# Learning what CesT favors in a minibinder, one mutation at a time

The target is the Tir chaperone protein (CesT) from Planctomycetota, and the binder is a 92-residue minibinder.

Target sequence: MSVFAEQLSAYLDQSGLQYQQSDASDVFQMCFDSEHGINRVLVLVADDLLQIFTYPPNKVIEAHRLAIAHAVTRANFGLRIGQFELDVDDGELRYRIAVPLGDELPSSDVLDCLLPLGGAMVERYLPAFLSIIYGNEDVKLAIKAAEL

Starting binder, the first reference: QKRRVNFEELFELAKELDADDVELDYDGVSDEEFKEEIHAFRRFLFQELDKLEDEYENGKISEEEFYEKQKQIGKFFSLLSRAVRRRFRENQ

Here is the predicted structure of the unmutated complex.
Amino acid sequence: MSVFAEQLSAYLDQSGLQYQQSDASDVFQMCFDSEHGINRVLVLVADDLLQIFTYPPNKVIEAHRLAIAHAVTRANFGLRIGQFELDVDDGELRYRIAVPLGDELPSSDVLDCLLPLGGAMVERYLPAFLSIIYGNEDVKLAIKAAEL
Amino acid sequence: QKRRVNFEELFELAKELDADDVELDYDGVSDEEFKEEIHAFRRFLFQELDKLEDEYENGKISEEEFYEKQKQIGKFFSLLSRAVRRRFRENQ
């Protein structure tokens, strides 16, 4: 287990968060409740990079991937930290934050902000994505509504 | 012509998944109350979507009924989207 993985484990333990650490040792998995359901969160500390992935429960069926790719592009343009990513091959949608590491992890105050950030962004935009997919709403208008 | 309904009436229509020809009437609702109601209604819609998925996975509804109900839920998300945009323009 890397020094960063040991530091992350200590932070999570002190924060009282429930997590699972995979056999790969540098991958931490946890679940956060939100108004749209349970988000699965993966935290990786590898190659001097901290990555936080947030996965909402929904995948995008092929028929809607181009529309959601357009929506993701519009949403991302205004984001300050992290971005949405869509795997066009299988429809997986996620939010990704990546932070280069120096000698140590970000402070606990910074980690307290970063860990829930993806869930907050999913909460903000998921209604727009569902309006596009199931409600047949125009992509530009749906994203505008989410950002108001 | 669309039927105008307040938030309380909209919740009742959503329980029946009846989104057709409906427009939200938010007259007299403050900005803070509007935001709270929109968030509350979105939570309700997500709960309904979860219930719908469970019913389908347990074989309680057909594939056609599942997709049709998803579409109705989506129309409510679109209705909220339009209401948010309209309110924003009115507050400019």

Every structure here, and every gain, loss or tie, is a computed estimate and not a laboratory measurement.

## 1. F66K

Q: Residue 66 is on the binder's helix 3. What happens when its aromatic phenylalanine becomes a positively charged lysine?

A: With F66K, the variant is a better predicted binder, and it becomes the new reference. Neither Phe66 nor Lys66 holds a steady contact with the target. The new contacts belong to the neighboring binder residue Tyr67, which now packs against the target's Ile61 and Tyr134 and hydrogen-bonds to its His64. If position 66 faces water, a charged side chain would probably suit it better than a greasy one, but the contacts don't prove that this is the cause.

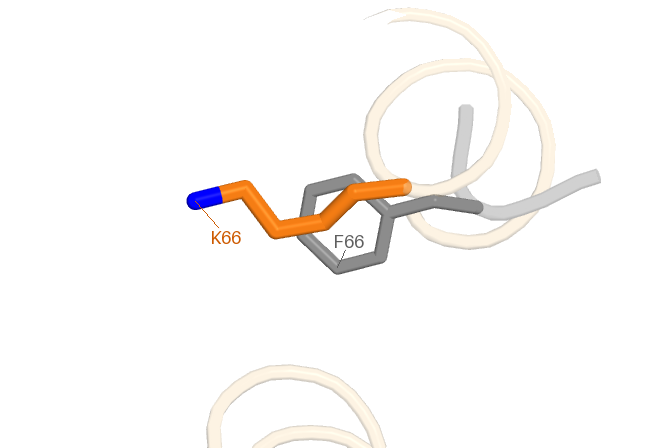
F66K in close-up, with the old side chain in gray and the new one in orange; no target residue, which would be blue, is close enough to be drawn. Throughout, dashed lines are the polar contacts of just the one model drawn; the description keeps to bonds found in a majority of the models.

## 2. F76I

Q: Further along helix 3, Phe76 is replaced by isoleucine, which is also hydrophobic but smaller and not aromatic. Does the binder tolerate it?

A: F76I makes the modelled interface deteriorate sharply, so the reference keeps Phe76. Neither side chain has a steady contact with the target, which means the contacts can't account for so large a loss. One possible reading is that Phe76 supports the binder's own fold, where isoleucine would fill less space.

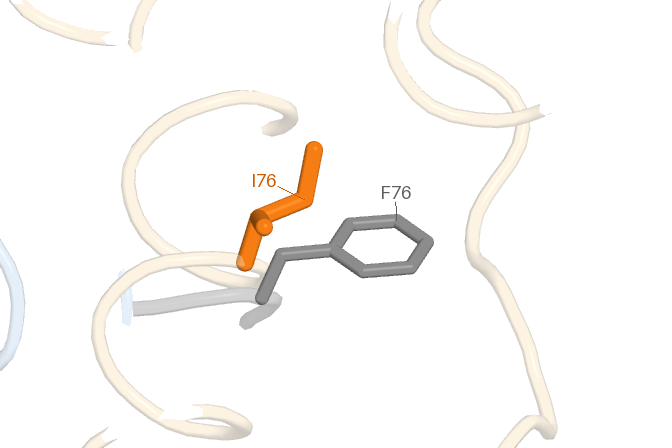
F76I in close-up, with no target residue near enough to be drawn.

## 3. K71S

Q: Lys71 is on helix 3. What if this long, charged side chain is cut down to a small, neutral serine?

A: K71S ranks worse, and Lys71 stays. The listed contacts hardly explain it: lysine only grazes the target's Tyr134, and serine does the same. The loss may come from serine's small size, which leaves less side chain to shield the area around that tyrosine.

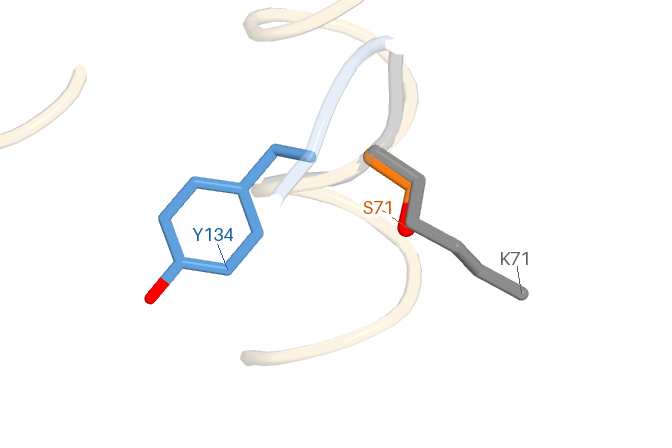
K71S in close-up, with the target's Tyr134.

## 4. K71R

Q: The same position now receives arginine, which keeps the positive charge and the length. Does that change the picture?

A: K71R leaves the prediction about where it was, and the reference is unchanged. Arg71 makes the same light contact with the target's Tyr134 as Lys71 did. Elsewhere, the binder's Arg43 gains a salt bridge with the target's Glu35, yet this brings no clear overall benefit. The like-for-like result is what one would expect from two long, positively charged side chains.

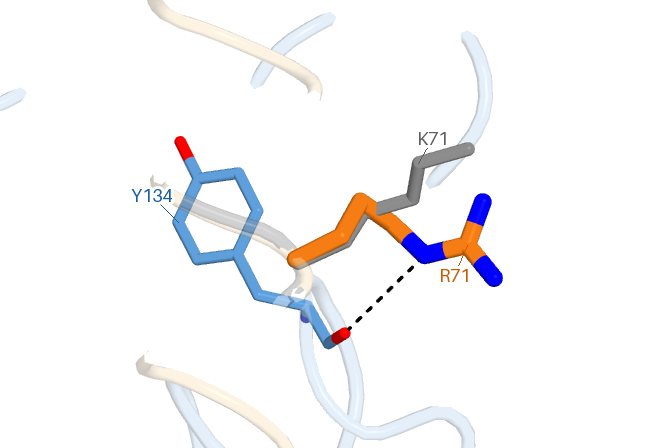
K71R in close-up, with the target's Tyr134.

## 5. G74T

Q: Gly74 is on helix 3 and has no side chain beyond a hydrogen. Can it become threonine, which is branched and polar?

A: G74T is predicted to bind far worse, so glycine remains. In the reference, Gly74 lies lightly against the target's Leu130, Ser131, Tyr134 and Gly135. With threonine, the model no longer settles on a reliable placement, so no new contacts can be read. The likely problem is size: a surface this close may have no room for a side chain.

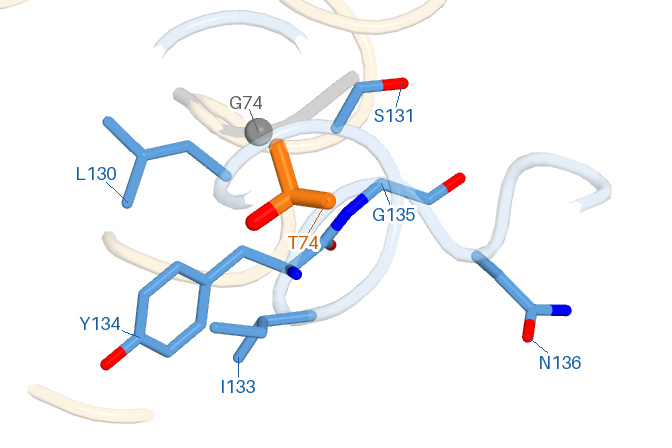
G74T laid onto the earlier design's pose, with the target's Leu130, Ser131, Tyr134 and Gly135 among the residues drawn.

## 6. S78A

Q: Ser78, on helix 3, loses its hydroxyl and becomes alanine. How much does that small polar group matter?

A: The S78A variant ranks better and is carried forward as the new reference. Ser78 had hydrogen-bonded to the backbone of the target's Gly135. Ala78 can't make that bond with its side chain, and it packs against the target's Glu137 instead. Perhaps a small nonpolar group suits this spot well enough to outweigh the lost hydrogen bond, since burying a polar group has a cost of its own.

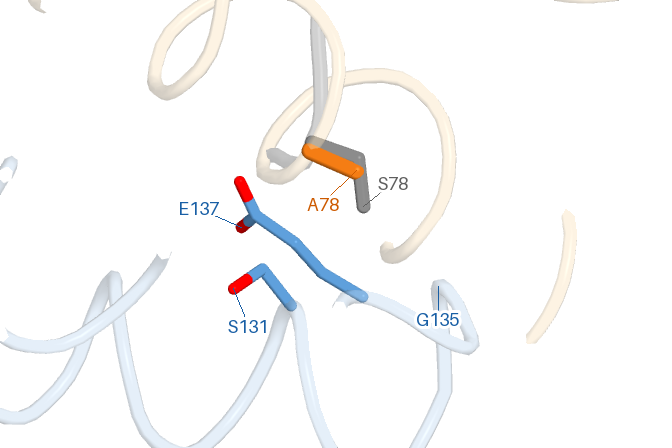
S78A in close-up, with the target's Ser131, Gly135 and Glu137.

## 7. V84K

Q: Val84 is near the end of helix 3. What does a long, charged lysine do in place of this compact hydrophobic residue?

A: Overall, V84K makes no clear difference to the modelled interaction, and valine is kept. Val84 packs against the target's Leu148. Lys84 gives that up and hydrogen-bonds to the backbone of the target's Ala145, while the binder's Arg42 gains a salt bridge with the target's Glu35. The new polar contacts may roughly pay for the lost hydrophobic one.

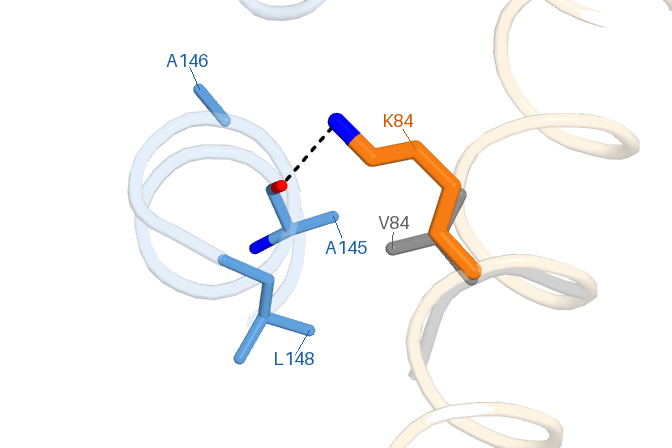
V84K in close-up, with the target's Ala145, Ala146 and Leu148.

## 8. A78L

Q: Position 78 now holds alanine. Would the larger hydrophobic leucine fill the space better?

A: A78L comes out level with the reference, which keeps Ala78. Alanine packs against the target's Glu137. Leucine does too, and adds packing on Gly135, while the binder's backbone at this position hydrogen-bonds to the target's Ser131. The extra contacts bring no predicted gain, perhaps because burying more of a greasy side chain beside a charged glutamate is worth little.

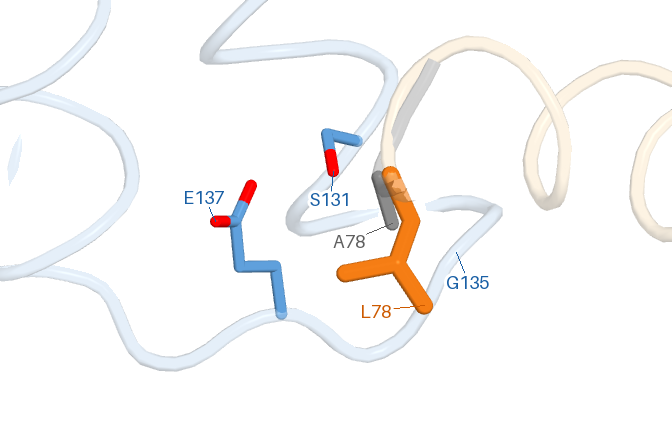
A78L in close-up, with the target's Ser131, Gly135 and Glu137.

## 9. Q70F

Q: Gln70, on helix 3, is swapped for phenylalanine, trading a polar side chain for an aromatic one. Is that a good exchange?

A: Q70F is a much poorer predicted binder, and Gln70 stays. Both side chains pack against the target's Tyr134, so the contact list doesn't show why the loss is so large. The clearest difference is polarity: phenylalanine can't hydrogen-bond through its side chain, and this setting may call for a residue that can.

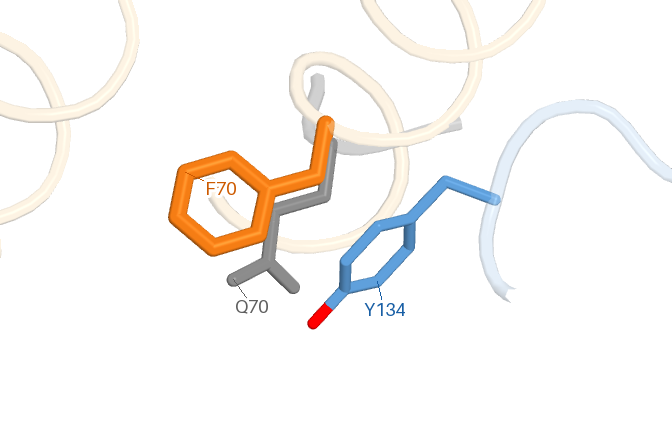
Q70F in close-up, with the target's Tyr134.

## 10. S81V

Q: Ser81, on helix 3, becomes valine, which is somewhat larger and has no polar group. What follows?

A: The modelled interaction gets far weaker with S81V, and the reference holds on to serine. Ser81 hydrogen-bonds to the target's Glu137. Valine's side chain can't replace that bond, and the variant has no dependable modelled placement from which to read new contacts. Leaving a charged glutamate without its polar partner is a plausible part of the cost.

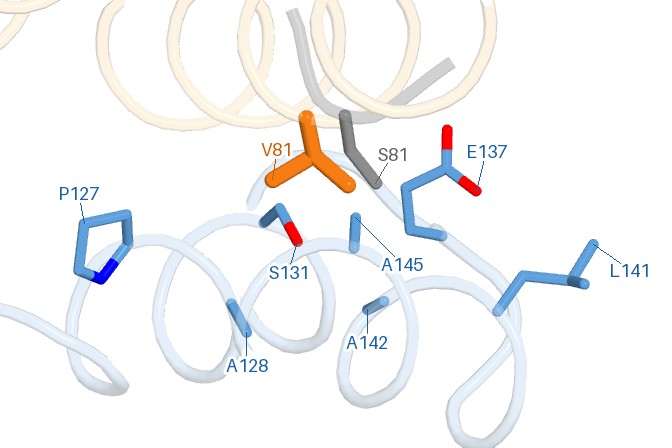
S81V in close-up, with target residues including Ser131, Glu137, Leu141 and Ala145.

## 11. F46Q

Q: On helix 2, Phe46 is replaced by glutamine. Can a polar, flexible side chain do the work of an aromatic ring?

A: F46Q is predicted to bind worse, so Phe46 is retained. The phenylalanine packs against the target's Glu35, His36, Leu126, Pro127 and Leu130. Glutamine has only slight contacts, with His36, Pro57, Asn58, Leu126 and Leu130. The binder's Leu49 now packs on Leu130, but that doesn't make up the difference. A polar side chain is probably a weak match for the hydrophobic part of this patch.

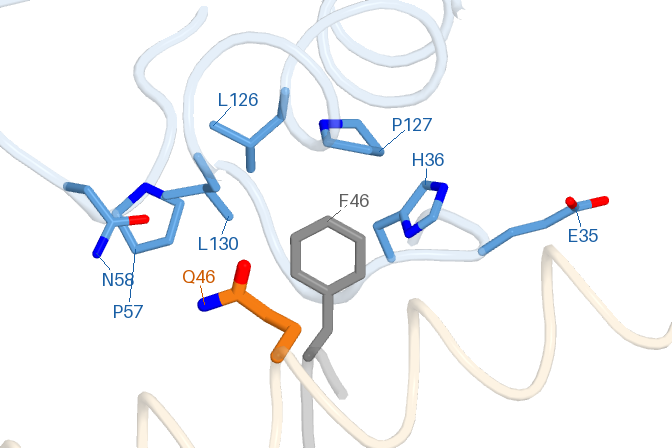
F46Q in close-up, with target residues including Glu35, His36, Leu126, Pro127 and Leu130.

## 12. K71V

Q: Back on helix 3, Lys71 is changed to valine, which removes the charge but keeps some bulk. Does the charge matter?

A: K71V ranks about level with the reference, and lysine stays in place. Valine, like lysine, only brushes the target's Tyr134. Charge therefore seems unnecessary here. Of the three replacements tried at this position, only serine, the smallest, costs anything, which fits a mild need for bulk.

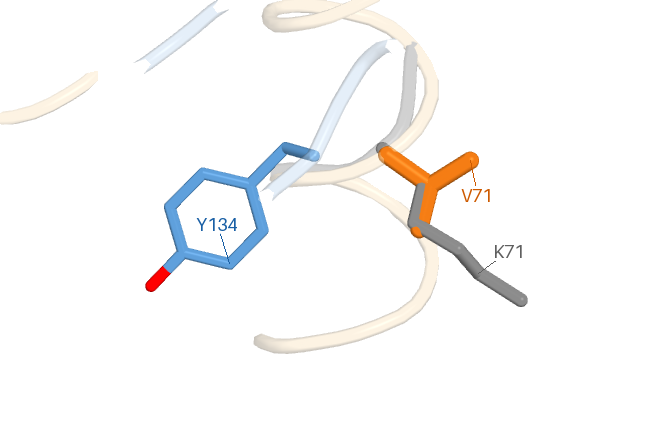
K71V in close-up, with the target's Tyr134.

## 13. G74R

Q: Gly74 is tested again, this time with arginine, which is long and positively charged. Could it reach past the crowded spot?

A: With G74R, the modelled interface deteriorates badly, and glycine is kept. The light contacts of Gly74 with the target's Leu130, Ser131, Tyr134 and Gly135 have no trustworthy replacement, because the model finds no firm placement for the variant. Lack of room again seems the simplest explanation.

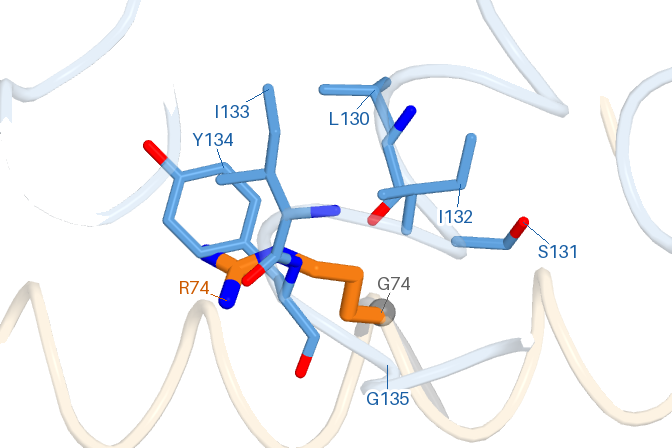
G74R laid onto the earlier design's pose, with target residues including Leu130, Ser131, Tyr134 and Gly135.

## 14. E53N

Q: Glu53 is on helix 2. What if its negative charge is removed by changing it to asparagine?

A: E53N has a neutral predicted effect, and the reference keeps Glu53. The glutamate touches the target's Asn58 only lightly, and asparagine has no steady contact at all. With so little contact to lose, a flat result is unsurprising.

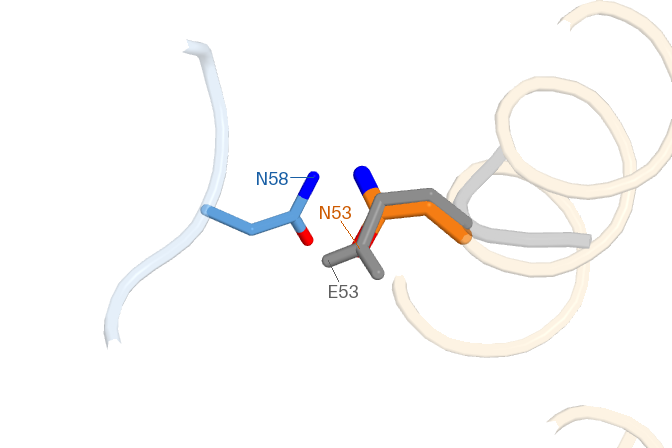
E53N in close-up, with the target's Asn58.

## 15. F46Y

Q: Phe46 now becomes tyrosine, which keeps the aromatic ring and adds a hydroxyl. Does the patch accept it?

A: F46Y improves the modelled interface, and Tyr46 enters the new reference. Tyrosine still packs against the target's Glu35, His36, Leu126 and Leu130, though the packing on Pro127 is no longer listed. The ring preserves most of the contact, and the hydroxyl may sit comfortably in a patch that mixes polar and hydrophobic residues. No new hydrogen bond appears, so the source of the gain remains uncertain.

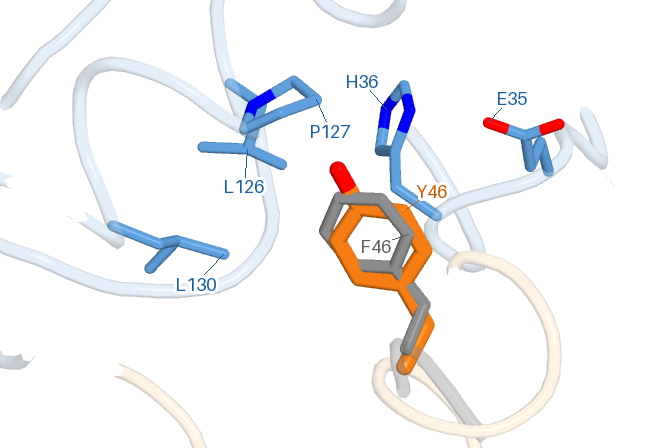
F46Y in close-up, with the target's Glu35, His36, Leu126, Pro127 and Leu130.

## 16. G74W

Q: Gly74 is changed to tryptophan, the largest side chain of all. Can a broad aromatic surface succeed here?

A: G74W ranks far worse, and the reference still has glycine. As with threonine and arginine, the model can't place the variant reliably, and the light contacts of Gly74 with the target's Leu130, Ser131, Tyr134 and Gly135 have no readable successor. The three replacements differ in charge and polarity but all are larger than glycine, which again points to space.

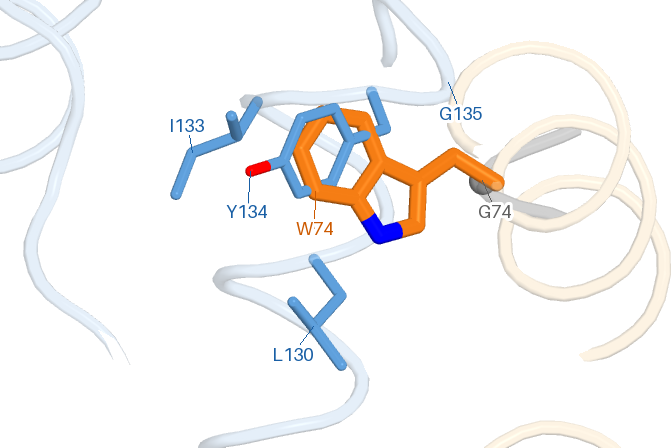
G74W laid onto the earlier design's pose, with the target's Leu130, Ile133, Tyr134 and Gly135.

## 17. R85I

Q: Arg85, on helix 3, gives up its positive charge for the hydrophobic isoleucine. What does the interface lose or gain?

A: R85I is a poorer predicted binder, so Arg85 stays. The arginine forms a salt bridge with the target's Glu137, hydrogen-bonds to the backbone of Leu141, and packs on Leu141 and Ala145. Isoleucine keeps only the packing on Ala145. The binder's Arg82 picks up a salt bridge with Glu137 and Val84 packs on Ala145, but hydrogen bonds from His39 to Glu35 and from Ser81 to Glu137 disappear, and Arg89 sits near the like-charged Lys144. Losing a positive charge opposite Glu137 probably hurts.

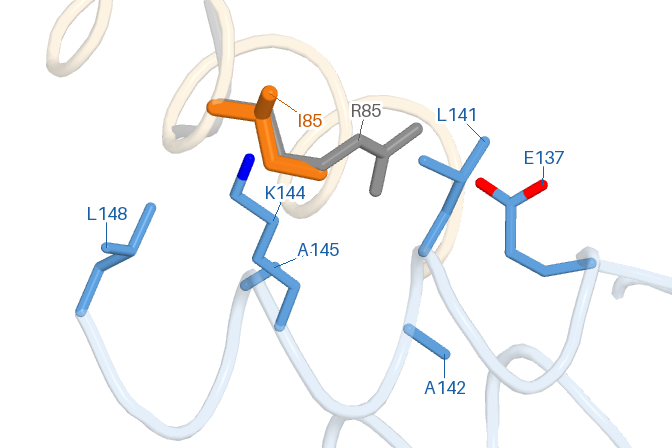
R85I in close-up, with target residues including Glu137, Leu141, Lys144 and Ala145.

## 18. F88N

Q: Phe88, toward the end of helix 3, is replaced by the smaller, polar asparagine. Is the aromatic ring needed?

A: F88N neither helps nor harms the prediction noticeably, and Phe88 remains. Both side chains pack against the target's Leu148, and the binder's Leu49 gains packing on Leu130. Contact at this end of the helix may simply contribute little.

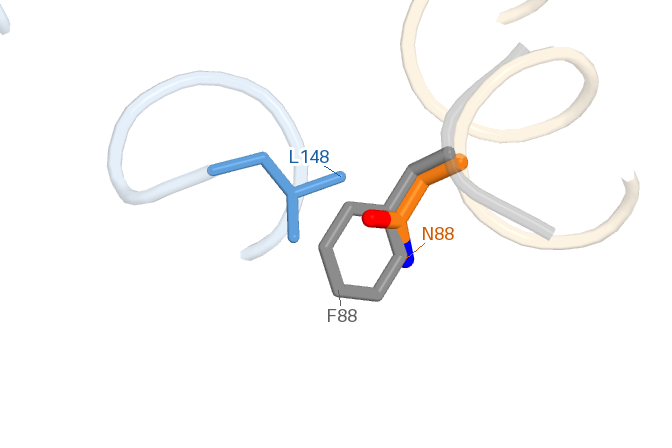
F88N in close-up, with the target's Leu148.

## The final design

The best design overall is the reference left by F46Y. It carries F66K, S78A and F46Y together, and is predicted to bind far better than the starting binder.

Final binder sequence: QKRRVNFEELFELAKELDADDVELDYDGVSDEEFKEEIHAFRRFLYQELDKLEDEYENGKISEEEKYEKQKQIGKFFALLSRAVRRRFRENQ

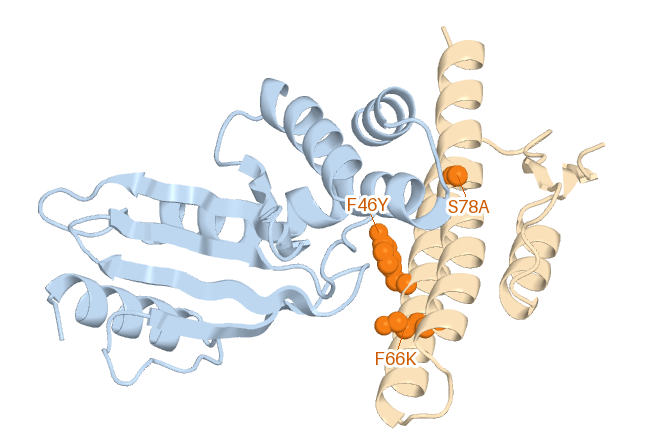
The whole final complex, with the target in pale blue, the binder in pale orange, and the side chains that differ from the start as orange spheres.

## What this target wants from a binder

The predictions favor an aromatic residue at position 46, facing the target's His36, Leu126 and Leu130. Tyrosine ranks above phenylalanine, and glutamine falls behind both.

On helix 3, they favor polar or charged partners for the target's Glu137: serine at 81 and arginine at 85. Valine and isoleucine, the only replacements tried there, both rank worse. Gln70 also looks worth keeping beside Tyr134, though only phenylalanine was tested against it.

Position 74 should stay glycine, since threonine, arginine and tryptophan all fail badly in the model. At 78, alanine is favored over serine, and leucine adds contacts without benefit. Position 71 accepts lysine, arginine or valine, but not serine as readily.

Residues away from the target matter too. Lysine is favored over phenylalanine at 66, while Phe76 is best left alone, at least against isoleucine. Positions 53, 84 and 88 look tolerant of the single change tried at each.

The main things to avoid are bulk at 74 and the loss of polar groups facing Glu137.